The target is the FAD assembly factor SdhE: MDIDNKPRIHWACRRGMRELDISIMPFFEHDYDTLSDDDKRNFIRLLQCDDPDLFNWLMNHGEPTDQGLKHMVSLIQTRNKNRGPVAM

The starting binder is a nanobody of 112 residues: EVQLVESGGGLVQAGGSLRLSCVASGITIDGPYMAWYRQPPGNERDWVATIFEDETKYADSVKGRFTVSRDNAKNTLYLQMNSLEPEDTATYYCWDYKNEIWGQGTLVTVSS

The site on SdhE combines a helical stretch, including Pro7, Arg8, His10 and Trp11, with a loop carrying Arg14 and Gly16. The nanobody meets the helix through its CDRs and the loop largely through framework residues Tyr37, Trp47 and Asp60. Residues are numbered sequentially along each chain, not by an antibody scheme. Every structure and every effect on binding here is a model's prediction, not a measurement. Each trial mutates the best nanobody so far, the incumbent, and is compared with it.

What does Tyr33His do in CDR1? Computed binding goes down. The tyrosine hydrogen-bonds to the target's His10 and packs against His10 and Trp11, and histidine does the same, so the contacts alone do not explain the loss. Its smaller, more polar ring may make a poorer partner for these aromatic side chains.

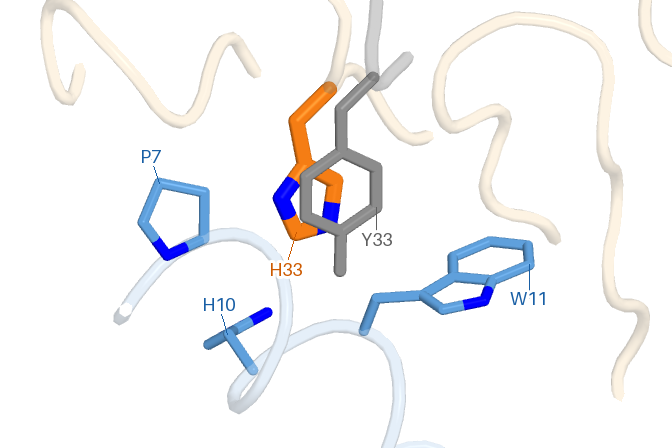
Tyr33His beside the target's Pro7, His10 and Trp11, with the old side chain in gray, the new one in orange and target residues in blue. The close-ups each come from a single predicted structure, whose polar contacts are dashed; the text goes by what most predictions agree on, which may be fewer bonds.

How does the nanobody take Ile51Val+Trp95Tyr, in CDR2 and CDR3? Predicted affinity falls sharply. Ile51 only grazes the target's Trp11, and Trp95 its His10, yet with both made smaller the model finds no reliable binding arrangement. They may support the nanobody's own structure, though the pair cannot tell us which matters.

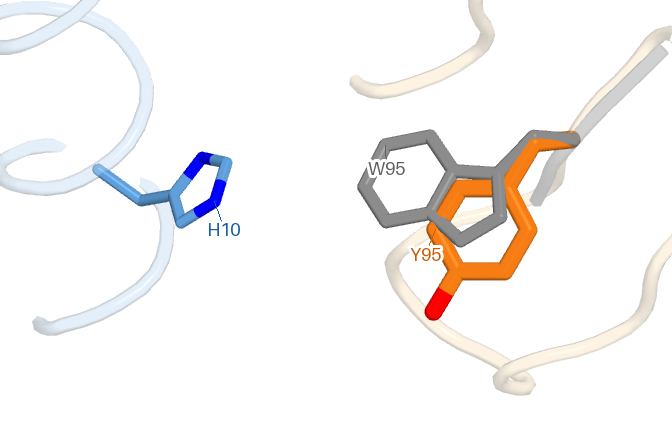
Trp95Tyr near the target's His10, with the variant laid onto the incumbent's pose.

What if CDR1 carries Tyr33Arg? The nanobody is far less likely to bind, by the model. Tyrosine's contacts with the target's His10 and Trp11 give way to an uncertain placement. A flexible, positive chain probably replaces a flat ring poorly, especially on a helix that already carries Arg8.

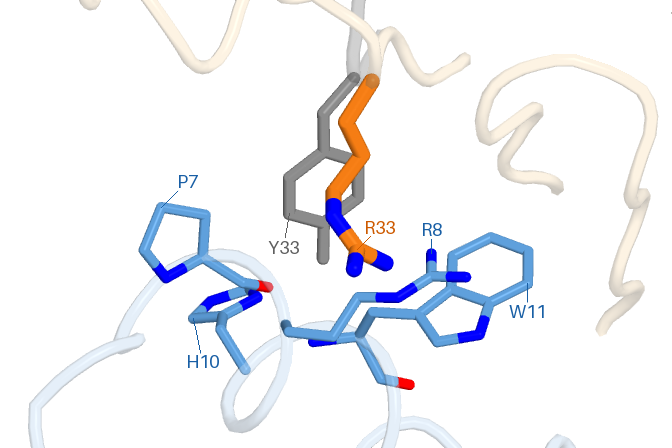
Tyr33Arg overlaid on the incumbent's pose, with the target's Pro7, Arg8, His10 and Trp11.

Where does Glu55Gln+Lys57Tyr, both in CDR2, lead? It is predicted to destabilize the complex severely. In the incumbent, Glu55 forms a salt bridge with the target's Arg8, Lys57 hydrogen-bonds to the backbone of Trp11 and Arg14, and both lie against Trp11. The variant removes both charges and docks in no convincing way. Either loss could be responsible.

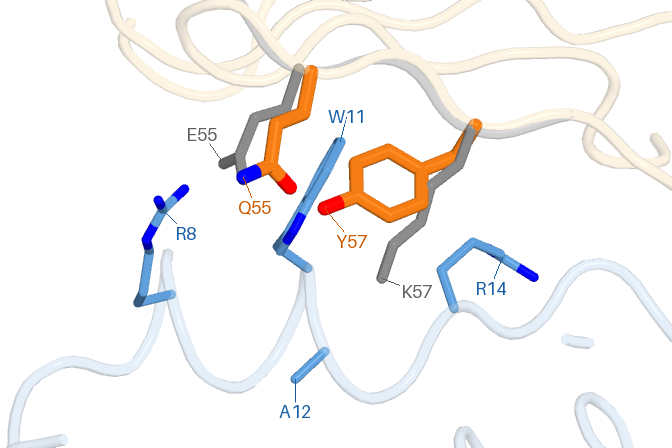
Glu55Gln+Lys57Tyr overlaid on the incumbent's pose, with the target's Arg8, Trp11, Ala12 and Arg14.

And what of Tyr33Trp in CDR1? Computed binding drops steeply, and the model no longer places the nanobody with confidence. Tryptophan is aromatic like tyrosine, but its double ring may be too large for the space beside the target's His10 and Trp11.

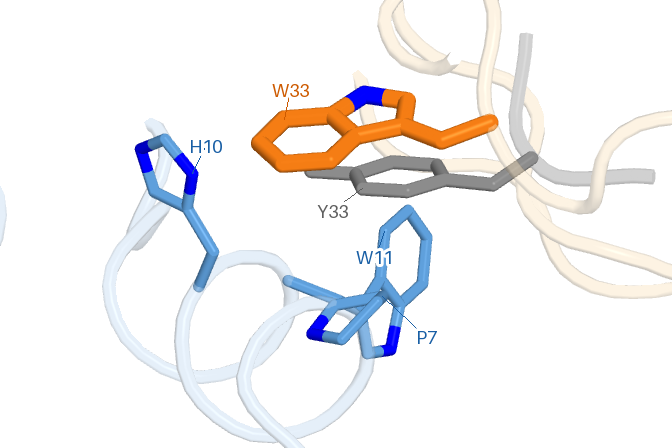
Tyr33Trp with the target's Pro7, His10 and Trp11.

Does the picture change with Tyr33Trp+Lys57Ile, across CDR1 and CDR2? This pair is expected to reduce affinity greatly, again leaving no dependable pose. Isoleucine cannot make lysine's side-chain hydrogen bonds to the target's backbone. However, Trp33 alone already causes a large predicted loss, so we learn little about position 57.

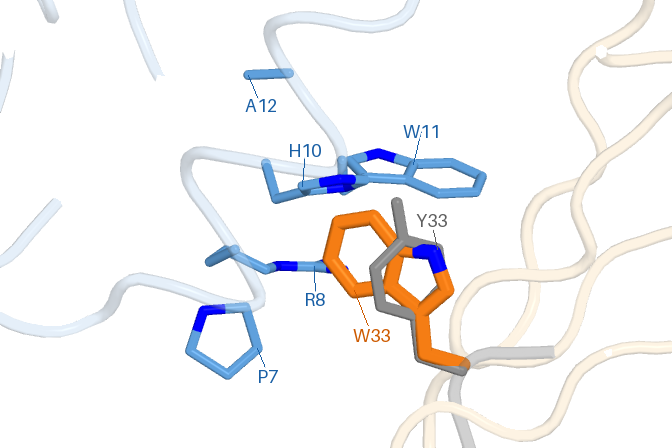
Tyr33Trp from the double mutant, overlaid on the incumbent's pose, with the target's Pro7, Arg8, His10, Trp11 and Ala12.

What comes of Lys57Tyr+Trp95Gln, in CDR2 and CDR3? Predicted affinity falls a long way. Lysine's hydrogen bonds to the target's Trp11 and Arg14 and tryptophan's faint touch on His10 are replaced by no trustworthy interface. Both Tyr57 variants fare badly, which casts suspicion on that mutation, but each has a companion that could share the blame.

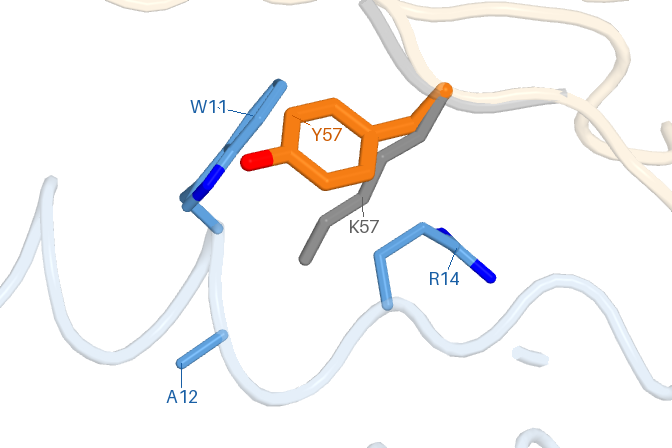
Lys57Tyr overlaid on the incumbent's pose, with the target's Trp11, Ala12 and Arg14.

What happens with Thr50Met in CDR2? Computed binding goes up, and this variant becomes the incumbent. Threonine packs only on the target's Trp11, whereas methionine reaches Arg14 as well, and the nanobody's Trp95 now rests against His10. A longer, flexible, nonpolar chain plausibly fills the space between the tryptophan ring and the hydrocarbon part of the arginine.

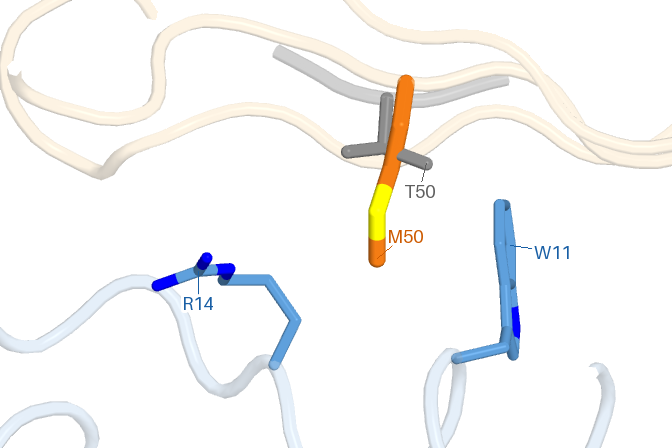
Thr50Met with the target's Trp11 and Arg14.

With Met50 in place, what does Thr56Trp+Tyr58Arg do in CDR2? It is expected to enhance affinity, and both mutations are carried forward. Before and after, position 56 merely brushes the target's Trp11, and position 58 its Gly16. The differences lie elsewhere: the nanobody's Lys57 gains packing on Arg14, while its Trp95 loses packing on His10. The pair may act indirectly by repositioning the lysine between them, though neither mutation can take the credit alone.

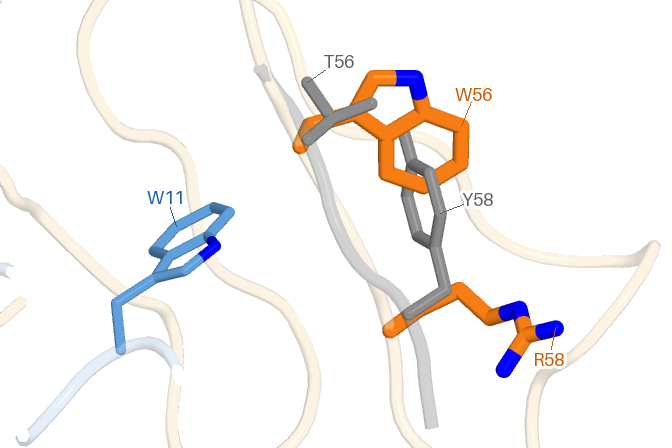
Thr56Trp+Tyr58Arg with the target's Trp11.

How does Phe52Trp+Lys57Arg fare in the same loop? The complex is predicted to be less stable. Trp52 keeps phenylalanine's packing on the target's Pro7, Arg8 and Trp11, and Arg57 keeps the backbone hydrogen bonds but no longer packs on Arg14. The nanobody's Trp95 regains His10, but two other contacts of the incumbent disappear: Tyr33 with the target's Pro7, and the salt bridge from Glu53 to its Arg8. The larger side chains may nudge their neighbours out of position.

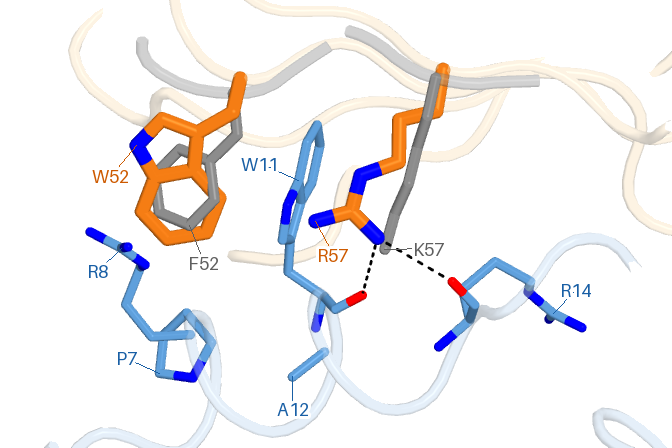
Phe52Trp+Lys57Arg with the target's Pro7, Arg8, Trp11, Ala12 and Arg14.

What should we expect from Ile51Trp+Glu53Thr, also in CDR2? By the model, binding becomes much less likely, with no settled pose. Threonine cannot replace Glu53's salt bridge to the target's Arg8. Meanwhile Ile51, which scarcely meets Trp11, becomes a bulky residue that may disturb the nanobody's own packing. The two effects cannot be separated here.

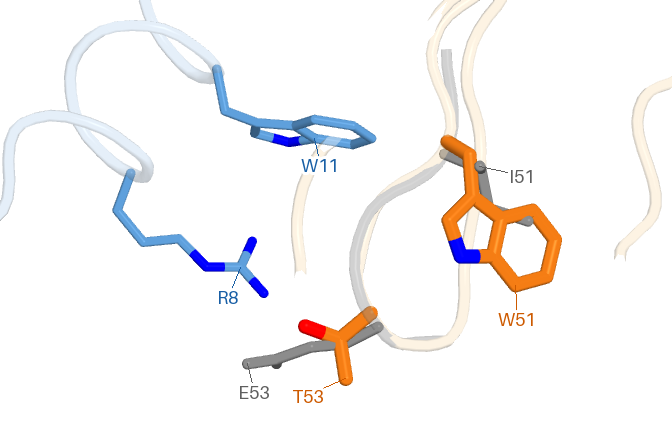
Ile51Trp+Glu53Thr overlaid on the incumbent's pose, with the target's Arg8 and Trp11.

What if Met50Thr restores the original residue at this CDR2 position? Predicted affinity falls, so methionine stays. Threonine still packs on the target's Trp11 but loses Arg14. This mirrors the earlier trial, now with Trp56 and Arg58 present, and supports the idea that reaching both target residues is what helps.

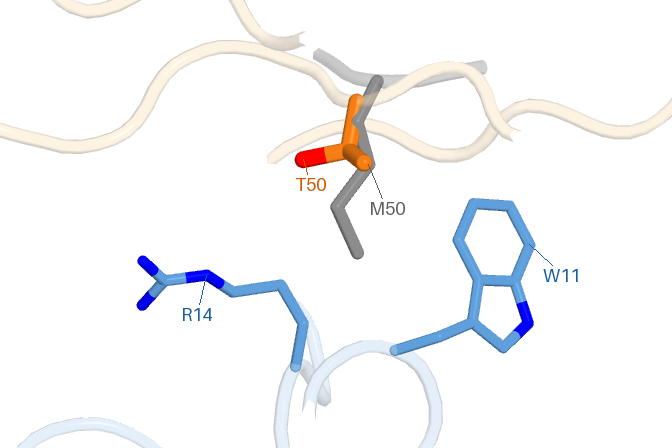
Met50Thr with the target's Trp11 and Arg14.

What does Lys57Phe do on its own in CDR2? Computed binding goes down sharply, and the docking becomes unreliable. Lysine both packs on the target's Trp11 and Arg14 and hydrogen-bonds to their backbone. Phenylalanine offers packing surface but no donor group. Since carbonyl oxygens at the end of a helix suit a positive donor, the missing amine is a likely cause.

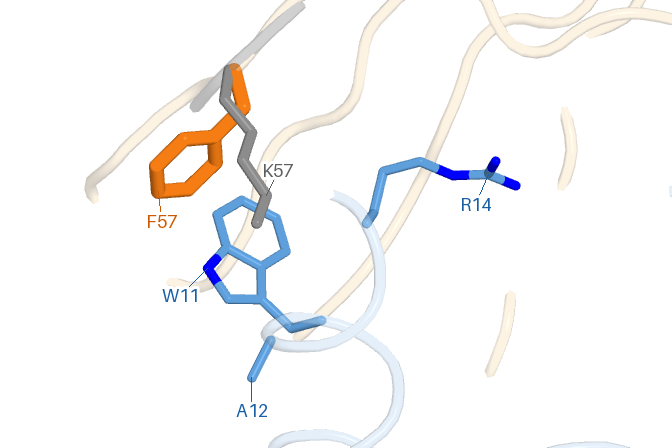
Lys57Phe overlaid on the incumbent's pose, with the target's Trp11, Ala12 and Arg14.

Back in CDR1, what is the effect of Tyr33Phe? Predicted affinity is about unchanged, and the incumbent keeps its tyrosine. Phenylalanine gives up the hydrogen bond to the target's His10 but preserves the packing on Pro7, His10 and Trp11. Histidine kept that bond and still lost ground, so the six-membered ring appears to matter more than the hydroxyl.

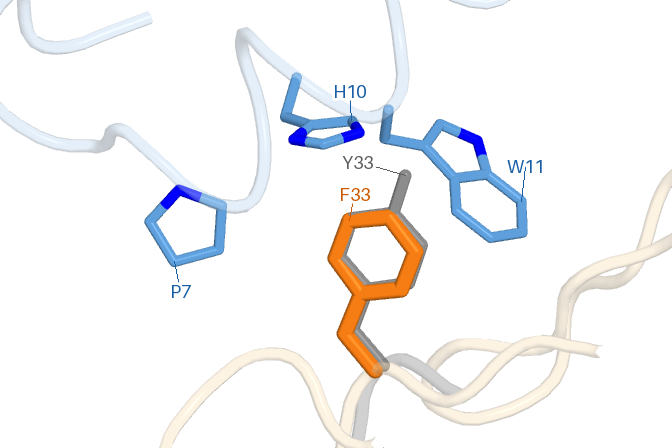
Tyr33Phe with the target's Pro7, His10 and Trp11.

How about Phe52Thr in CDR2? It is predicted to destabilize the complex greatly. Phenylalanine spans the target's Pro7, Arg8 and Trp11, while threonine touches only Trp11. The nanobody's Glu53 also loses its salt bridge to Arg8, and renewed packing of Trp95 on His10 does not compensate. The ring seems both to cover the helix and to help keep the neighbouring charges paired.

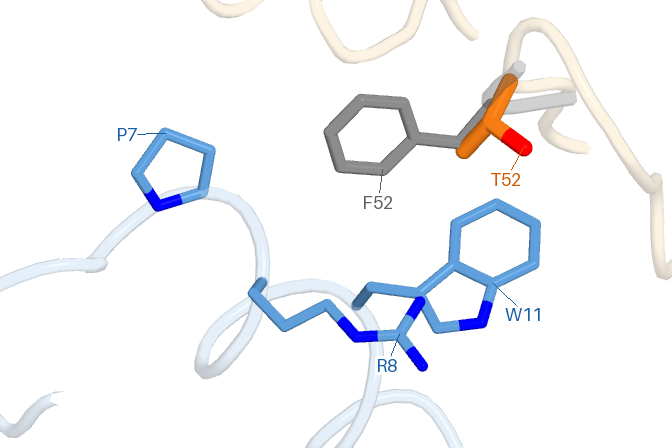
Phe52Thr with the target's Pro7, Arg8 and Trp11.

Where does Lys57Val leave CDR2? The variant is expected to bind far more weakly, and the model cannot settle on a pose. Valine is short and nonpolar, with no side-chain donor for the backbone of the target's Trp11 and Arg14. That a small residue fares as badly as phenylalanine suggests the problem is lost lysine chemistry more than crowding.

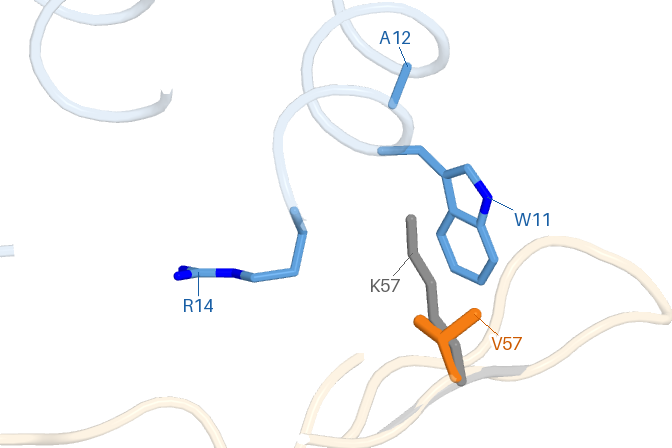
Lys57Val overlaid on the incumbent's pose, with the target's Trp11, Ala12 and Arg14.

What follows from Phe52Tyr+Glu55Lys in CDR2? Computed binding falls heavily, with no credible docking. Lysine puts a positive charge where Glu55 paired with the target's Arg8, and tyrosine adds a hydroxyl to the ring that packed on Pro7, Arg8 and Trp11. Charge repulsion is a plausible explanation, but the hydroxyl may contribute too.

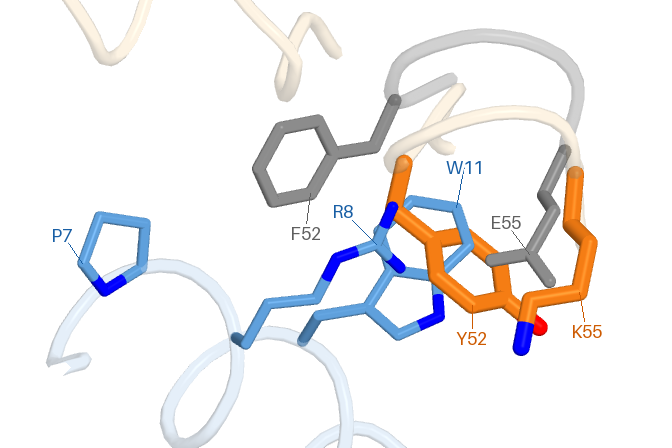
Phe52Tyr+Glu55Lys overlaid on the incumbent's pose, with the target's Pro7, Arg8 and Trp11.

And what does Trp56Ser do in CDR2? It is expected to reduce affinity, so tryptophan is retained. Neither residue does more than skim the target's Trp11, but with serine the nanobody's Lys57 stops packing on Arg14. That contact appeared with Thr56Trp+Tyr58Arg, which suggests that Trp56 helps position the lysine. Arg58's own contribution remains unknown.

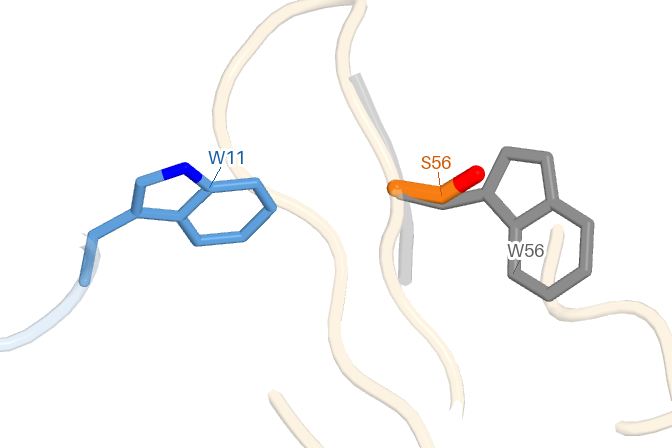
Trp56Ser with the target's Trp11.

The best design overall carries Thr50Met+Thr56Trp+Tyr58Arg. Its predicted binding is far better than that of the starting nanobody, although the modelled interface is only moderately confident.

Its sequence is: EVQLVESGGGLVQAGGSLRLSCVASGITIDGPYMAWYRQPPGNERDWVAMIFEDEWKRADSVKGRFTVSRDNAKNTLYLQMNSLEPEDTATYYCWDYKNEIWGQGTLVTVSS

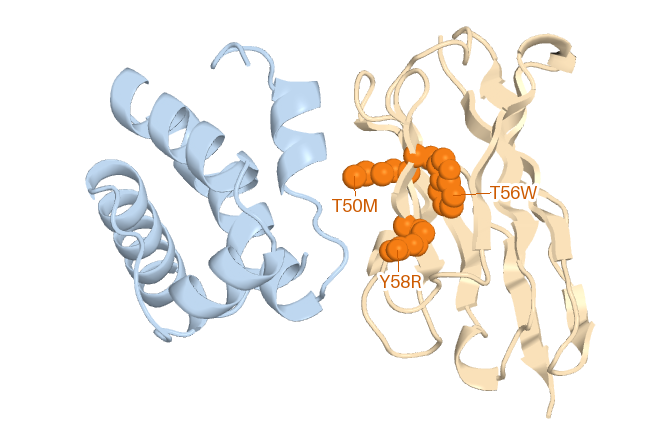
The whole final complex, with the target in pale blue, the nanobody in pale orange and the side chains of Thr50Met+Thr56Trp+Tyr58Arg as orange spheres.

So what does SdhE want from a binder? The predictions favor close packing around its Trp11 and the neighbouring helix. That means tyrosine or phenylalanine at nanobody position 33, against the target's Pro7, His10 and Trp11, and phenylalanine at 52, against Pro7, Arg8 and Trp11. At 50 they prefer methionine, long enough to reach both Trp11 and Arg14. At 57 they favor lysine, which hydrogen-bonds to the target's backbone, with tryptophan beside it at 56, apparently as support.

The best design also pairs its Glu53 and Glu55 with the target's Arg8, although these were only ever mutated alongside other residues. Its Tyr37, Trp47 and Asp60 hold the target's loop at Arg14 and Gly16, and its Tyr97 packs on Pro7 and His10, all of them untested by mutation.

The predictions argue against histidine, arginine or tryptophan at 33, threonine at 50 or 52, serine at 56, and nonpolar replacements at 57. Less firmly, because the evidence comes from paired mutations, they discourage removing the negative charges facing the target's Arg8 or altering the nanobody's Ile51 and Trp95, however little those two touch the target.